# Side-chain replacements in a minibinder against a DUF222 protein

A histidine on one of the target's helices stood out in this site, because both helices of the starting binder touched it. The target was a DUF222 domain-containing protein from Actinophytocola sp., and its partner was an 80-residue minibinder. All structures and outcomes described here were computed, not measured.

Target sequence: MRKAFDLDTLPGGKHLAAVIEIATRIRRDHAHLLDEIAELEHAQTAQFAGYSSLPVLLAEVLHIARNDATRMVSQSELVAETVTPIGYTAPAKLPKVREALHEGALDAKHVDAIAKVVKEVPNWARYEHRDLVETTLTDTARVCSPQVVAKHGQTLLAHINTDETNPKLEDE

Starting binder sequence: SNHLSKEERKAIIKDLEGILKVVNAKARKVRSKISAIEKEVAKNGGETPEQSKALSDLNQKLAALREEQIAVYKGIFANM

The predicted pose of the binder on its target:
Amino acid sequence: MRKAFDLDTLPGGKHLAAVIEIATRIRRDHAHLLDEIAELEHAQTAQFAGYSSLPVLLAEVLHIARNDATRMVSQSELVAETVTPIGYTAPAKLPKVREALHEGALDAKHVDAIAKVVKEVPNWARYEHRDLVETTLTDTARVCSPQVVAKHGQTLLAHINTDETNPKLEDE
Amino acid sequence: SNHLSKEERKAIIKDLEGILKVVNAKARKVRSKISAIEKEVAKNGGETPEQSKALSDLNQKLAALREEQIAVYKGIFANM
């Protein structure tokens, strides 16, 4: 829950406003970066450049840790649209997360937290509940940390598991 | 900011859980009706005007029930 304060009268309020604006811009640029990473995967750029995988290429050219490059590639697979071999654009696996990420509303760790919960929705509940879970947790992520999103996600899963295994609710 | 006790918040969550069960049951019934109409449409090779109207109304009702589900979950989160 965000505390209420007046940026016009808060000492350092101009700088806090600038931090918020800059962080939002960085988050939007991160969403675009993930889209470009997905294009590299589609084009098989790493293989044509002589690298064993896209994370290896990215780690080298960006000068980042291999596990950070792997995380970026995994995130791109979740939130980027894909082009099929015959040229169609498939929607993102997490389209609500994609939308919020492109608005600059989410941290990259929100992607991981939401994806984990969506993946844990049981197969017997997947058609009814995956979109509901993604939408609800994306809305939460706009105002909560990734840790809180994960906690709320476990609460959602508990309710789904209890509701779908209780035939008494279906008879009423 | 929150003046409610832990016990009061747990009671609110329990009430919201009851509402959620009712909303979930309603959503399942609406989805079943949609599925039944879609099966008839497939057998007949097209939608009648009556089937098109019914599907539109049922999908609108399902969207409203989803909004209720989301609101109930957010209420639960706020009291956790």

That histidine, His159, hydrogen-bonded to the binder's Glu17 in helix 1 and lay against Leu20 and, from helix 2, Tyr73. Below, residues numbered up to 80 are the binder's unless stated otherwise, and higher numbers are the target's.

## Variant 1: serine in place of Glu17, tyrosines in place of Arg28 and Met80

Glu17 hydrogen-bonded to His159, Arg28 formed a salt bridge with Asp163, and the terminal Met80 rested against Lys151, His152 and Thr155. The variant was predicted to bind far worse. It had no reliable pose, though serine may have been too short to reach His159.

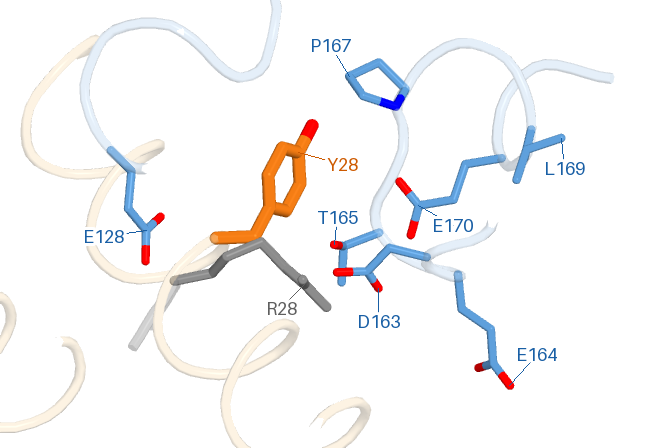
Tyrosine (orange) in place of Arg28 (gray), with target residues in blue, including Glu128, Asp163 and Thr165. Throughout, dashed lines are the polar contacts of just the one model drawn; the discussion ignores those that don't recur across predictions.

## Variant 2: aspartate in place of Glu17, arginine of Lys29, asparagine of Lys74, phenylalanine of Ile76

Glu17 bonded to His159, Lys74 paired with Asp139, and Ile76 grazed Thr155 and His159. Lys29 had no lasting contact. The set was computed to be strongly unfavorable, leaving the binder's placement uncertain. Shortening two polar side chains could have broken a link on each helix.

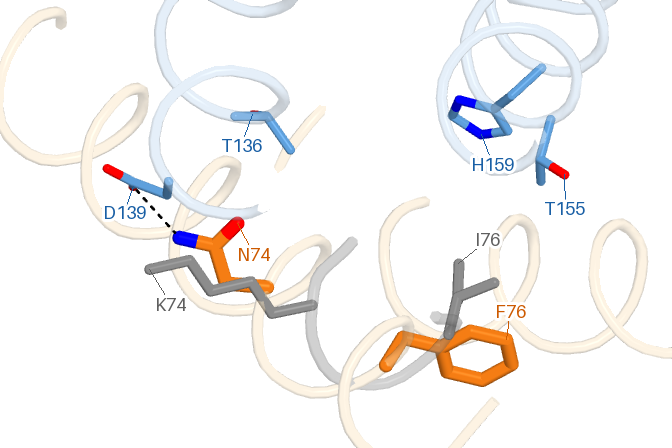
Asparagine in place of Lys74 and phenylalanine in place of Ile76, with target Asp139, Thr155 and His159.

## Variant 3: isoleucine in place of Ala27, serine of Gln69, methionine of Phe77, glutamate of Met80

Ala27 lacked a regular partner, Gln69 touched Leu132, Phe77 nestled among Thr136, His152, Thr155 and Leu156, and Met80 covered the adjoining patch. The modelled interaction got much weaker. No dependable complex emerged, perhaps because three packing contacts were disturbed together.

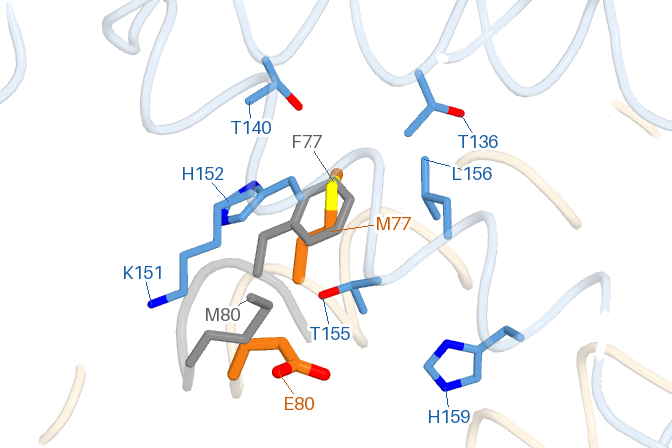
Methionine in place of Phe77 and glutamate in place of Met80, with target Lys151, His152 and Leu156.

## Variant 4: asparagine in place of Ala27, glutamine of Arg28, valine of Arg66, alanine of Lys74

Arg28, Arg66 and Lys74 formed salt bridges with Asp163, Asp131 and Asp139 respectively, while Ala27 had no consistent contact. Predicted binding was far worse, with no settled pose. Removing all three bridges to this acidic surface was a plausible cause.

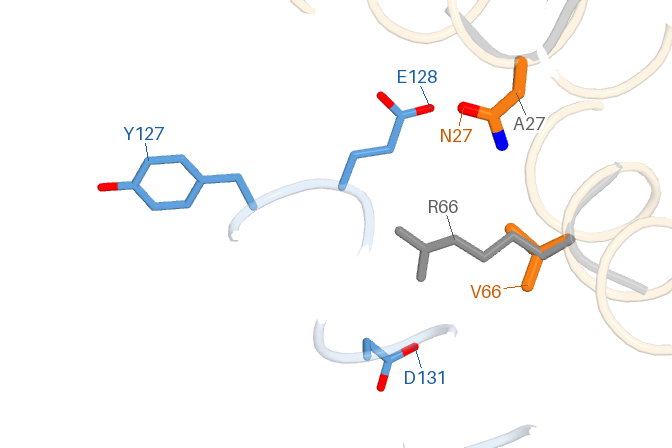
Valine in place of Arg66 and asparagine in place of Ala27, overlaid on the earlier pose with target Glu128 and Asp131.

## Variant 5: serines in place of Arg31 and Met80, tryptophan in place of Arg66

Arg66 held Asp131 and the backbone of Glu128, Met80 lay on the patch around His152, and Arg31 had no fixed partner. These replacements were computed to be highly unfavorable. The binder could not be placed reliably, and a bulky indole may have suited arginine's polar partners poorly.

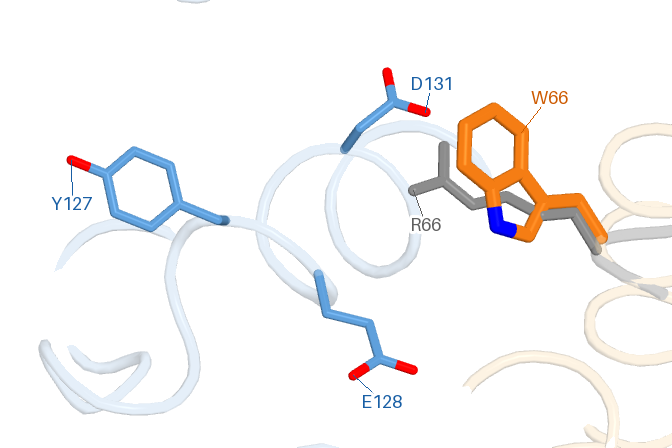
Tryptophan in place of Arg66, overlaid on the earlier pose with target Tyr127, Glu128 and Asp131.

## Variant 6: arginine in place of Lys29, tyrosine in place of Phe77

Lys29 made no persistent contact, whereas Phe77 sat among Thr136, His152, Thr155 and Leu156. The modelled interaction weakened greatly, and the pose became uncertain. Tyrosine was the likelier cause, since burying a hydroxyl without a partner is costly, but it was not tested alone.

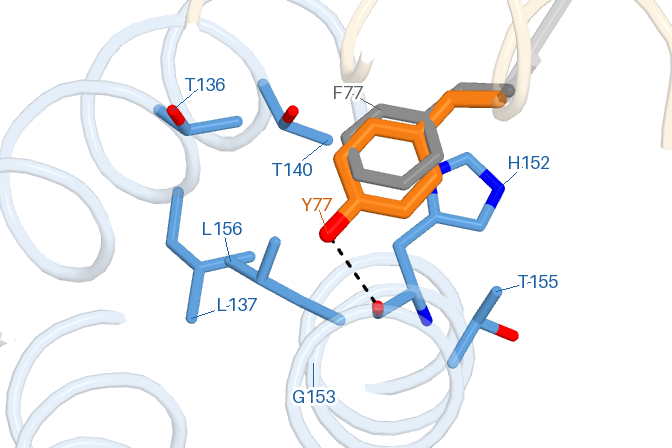
Tyrosine in place of Phe77, with target Thr136, His152, Thr155 and Leu156.

## Variant 7: glycine in place of Ser1, arginine of Glu17, glutamate of Arg66

Ser1 brushed the target's Met1, Glu17 bonded to His159, and Arg66 engaged Glu128 and Asp131. This variant was predicted to bind much worse. Its contacts were unresolved, but glutamate at 66 would probably have repelled those two acidic residues.

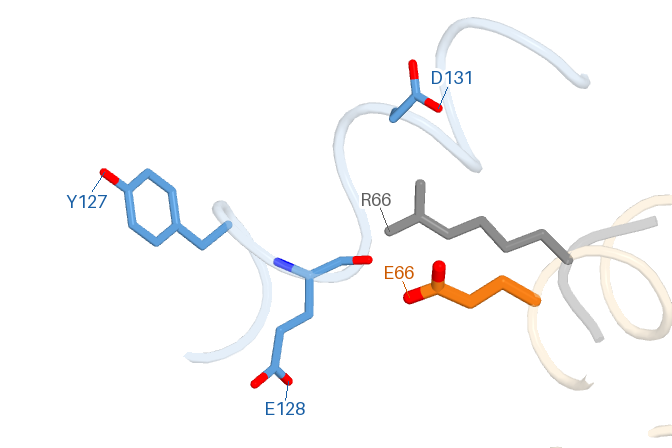
Glutamate in place of Arg66, with target Tyr127, Glu128 and Asp131.

## Variant 8: lysine in place of Leu62, glutamines in place of Arg66 and Met80

Leu62 had no regular contact, Arg66 bonded to Asp131 and the Glu128 backbone, and Met80 touched Lys151, His152 and Thr155. The modelled interaction got stronger, and this variant succeeded the starting binder as the working design.

Gln66 hydrogen-bonded to Asp131 and Gln80 to Thr155, while Lys62 had no steady partner. An amide may have suited the threonine hydroxyl at the binder's exposed end, though no replacement could be credited separately.

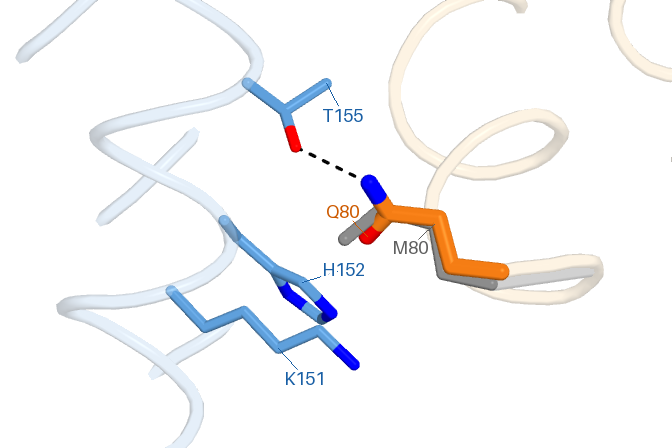
Glutamine in place of Met80, with target Lys151, His152 and Thr155.

## Variant 9: tyrosines in place of Glu17 and Asn24, lysine of Leu20, leucine of Phe77

Glu17 and Leu20 contacted His159, Asn24 skimmed Glu128 and Asp163, and Phe77 filled its four-residue pocket. The combination was computed to be unfavorable.

Tyr17 kept a hydrogen bond to His159, Lys20 paired with Asp163, and Tyr24 lay against His129 and Leu132. However, Leu77 fell short of Thr136, and Gln66 lost its bond to Asp131. Those losses may have outweighed the new contacts.

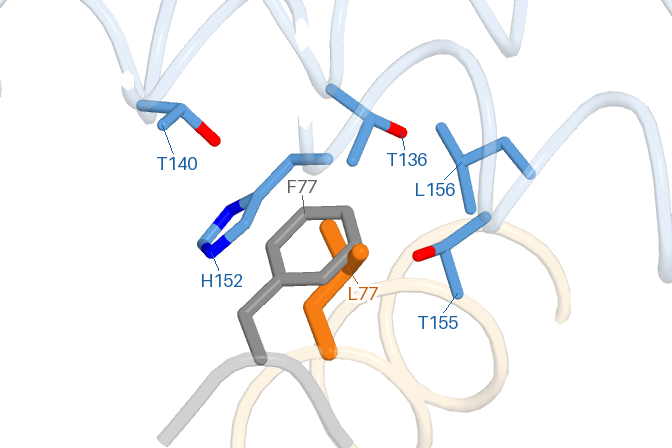
Leucine in place of Phe77, with target Thr136, His152, Thr155 and Leu156.

## Variant 10: proline in place of Leu20, glutamate of Lys21, lysine of Arg31, leucine of Phe77

Leu20 leaned on His159, Lys21 grazed Glu164, Arg31 now paired with Glu128, and Phe77 occupied its pocket. Binding was predicted to be far worse, and no trustworthy pose resulted. Proline, lacking a backbone hydrogen-bond donor, may have distorted helix 1.

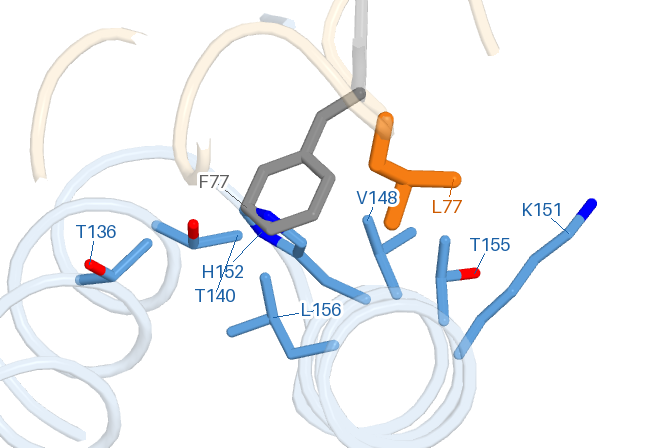
Leucine in place of Phe77, with target Thr136, Val148, His152 and Leu156.

## Variant 11: arginine in place of Lys74, valine of Ile76, leucine of Phe77

Lys74 bridged to Asp139, Ile76 lightly touched Thr155 and His159, and Phe77 reached from Thr136 to Leu156. The modelled interaction became far weaker, without a clear pose. Each replacement preserved charge or hydrophobicity, suggesting that shape mattered, possibly that of the flat ring at 77.

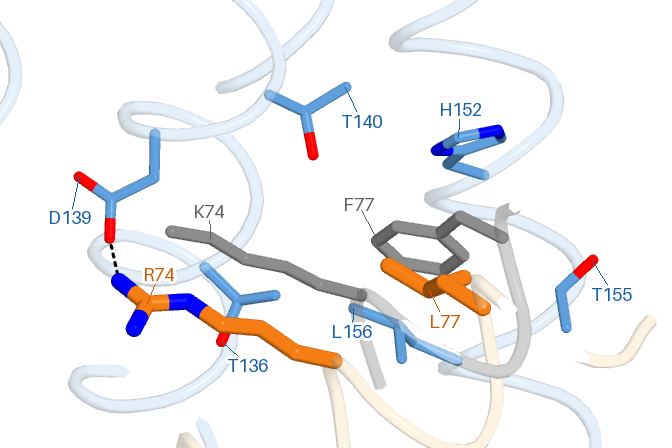
Leucine in place of Phe77 and arginine in place of Lys74, with target Thr136, Asp139 and His152.

## Variant 12: lysine in place of Arg28, leucine in place of Ser35

Arg28 paired with Asp163 and touched Glu128 and Thr165, while Ser35 had no stable contact. Predicted binding was essentially unchanged, so the working design stayed. Lys28 retained only Thr165 and Leu35 found no regular partner, suggesting that the Asp163 bridge contributed little.

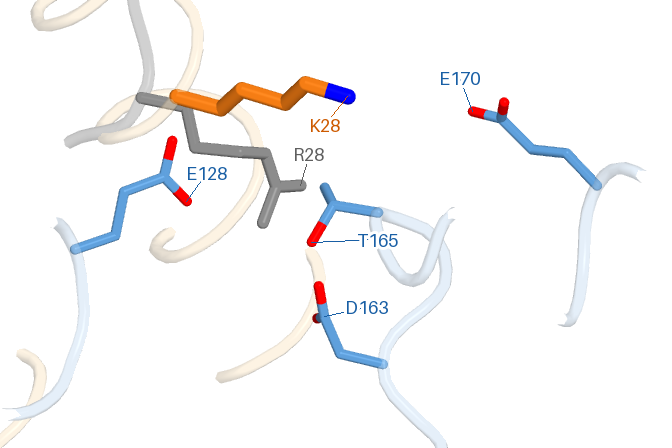
Lysine in place of Arg28, with target Glu128, Asp163 and Thr165.

## Variant 13: lysine in place of Gln69, valine of Ile70, phenylalanine of Tyr73, histidine of Lys74

Gln69 touched Leu132, Ile70 touched Leu132 and Thr135, Tyr73 lay against Leu156 and His159, and Lys74 paired with Asp139. The variant was predicted to bind better and became the working design.

Lys69 kept Leu132, Val70 kept only Thr135, and Phe73 added Leu132 to the ring's contacts. His74 rested on Thr136 and hydrogen-bonded to Asp139. A ring without a hydroxyl plausibly suited the two leucines. Changes elsewhere may also have mattered: Lys62 gained a salt bridge with Glu128 and Gln66 a bond to its backbone, while Arg28 lost Asp163 and Arg31 came near Arg126.

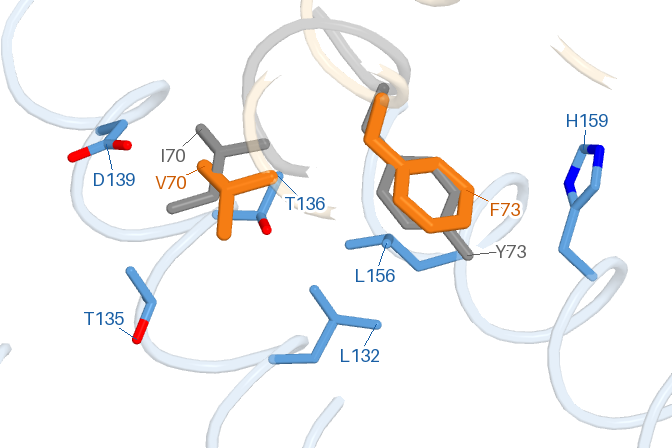
Phenylalanine in place of Tyr73 and valine in place of Ile70, with target Leu132, Thr135, Leu156 and His159.

## Variant 14: tyrosine in place of Arg31, arginine of Ser32, asparagine of Gln66

Arg31 sat against the like-charged Arg126, Ser32 had no lasting contact, and Gln66 bonded to Asp131 and the Glu128 backbone. The modelled interaction got weaker.

Tyr31 only brushed Glu128, Arg32 stayed unengaged, Asn66 made neither hydrogen bond, and Phe73 lost Leu132. Asparagine, one methylene shorter than glutamine, probably lacked the necessary reach.

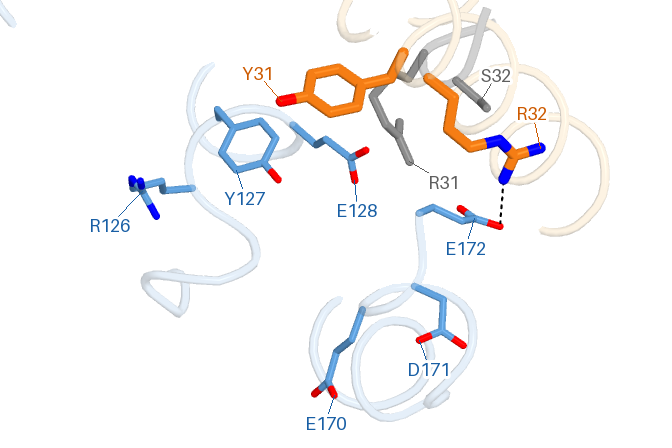
Tyrosine in place of Arg31 and arginine in place of Ser32, with target Arg126, Tyr127 and Glu128.

## Variant 15: tyrosines in place of Arg28 and Arg31

Arg28 by then paired with Glu164, and Arg31 remained beside Arg126. The two replacements were computed to be favorable and entered the working design.

Tyr28 lay against Thr165, and Tyr31 against Arg126 and Glu128. Neutral rings likely offered packing surface while relieving repulsion from Arg126. Tyr31 had also appeared in the unfavorable variant 14, so its accompanying replacements evidently mattered.

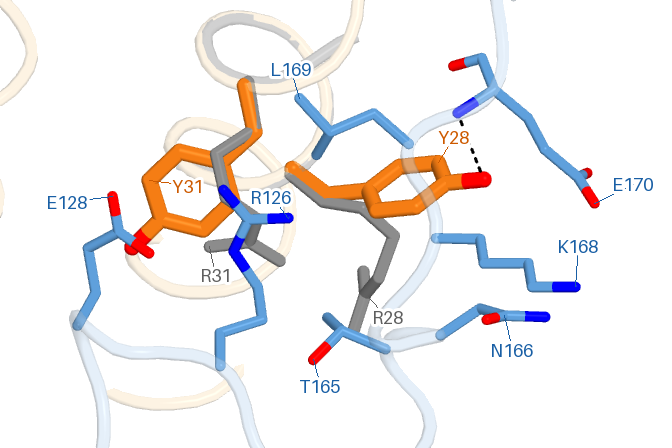
Tyrosines in place of Arg28 and Arg31, with target Arg126, Glu128 and Thr165.

## Variant 16: methionine in place of Leu20, aspartate of Ser32, alanine of Val70

Leu20 touched His159, Val70 touched Thr135, and Ser32 had no regular partner. The variant was predicted to bind far worse and had no dependable pose. Alanine may have left a gap over Thr135, although either other replacement could have contributed.

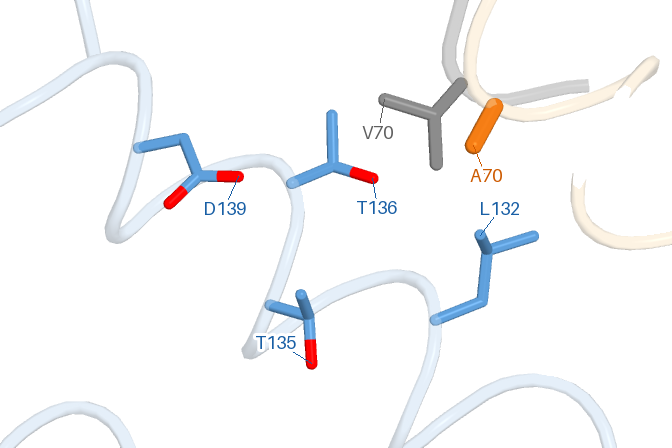
Alanine in place of Val70, with target Leu132, Thr135, Thr136 and Asp139.

## The resulting design

Variant 15, which included the replacements from variants 8 and 13, was the best overall. It had a confidently modelled interface and was predicted to bind far better than the starting binder.

Final binder sequence: SNHLSKEERKAIIKDLEGILKVVNAKAYKVYSKISAIEKEVAKNGGETPEQSKALSDLNQKKAALQEEKVAVFHGIFANQ

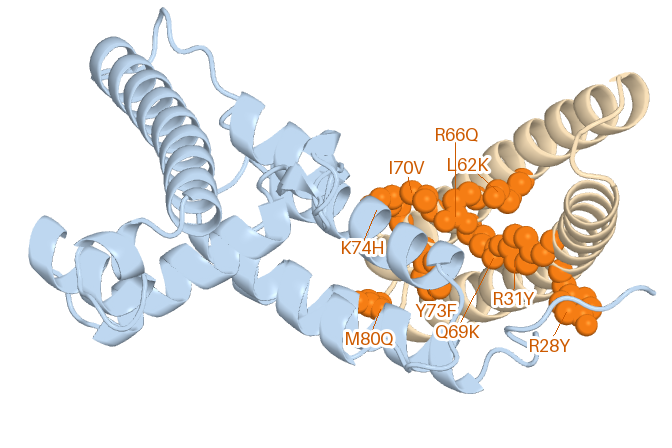
The whole final complex, with the target pale blue, the binder pale orange and side chains differing from the start as orange spheres.

## What this target wants from a binder

Replacements always came in groups, so preferences at single positions remained inferences. The predictions favored a nonpolar core on helix 2: Phe77 in the pocket beside His152, Phe73 across Leu132, Leu156 and His159, and Val70 on Thr135. Around it they favored polar side chains able to reach their partners, namely Lys62 to Glu128, Gln66 to Asp131, His74 to Asp139 and Gln80 to Thr155, with Lys69 lying along Leu132. On helix 1, they favored keeping Glu17 and Leu20 against His159 and placing tyrosines at 28 and 31 against the target's loops.

The predictions disfavored every variant that replaced Glu17, Leu20 or Phe77, along with those carrying alanine at 70 or a short, bulky aromatic or acidic residue at 66. Fit and reach appeared to matter more than preserving the starting salt bridges.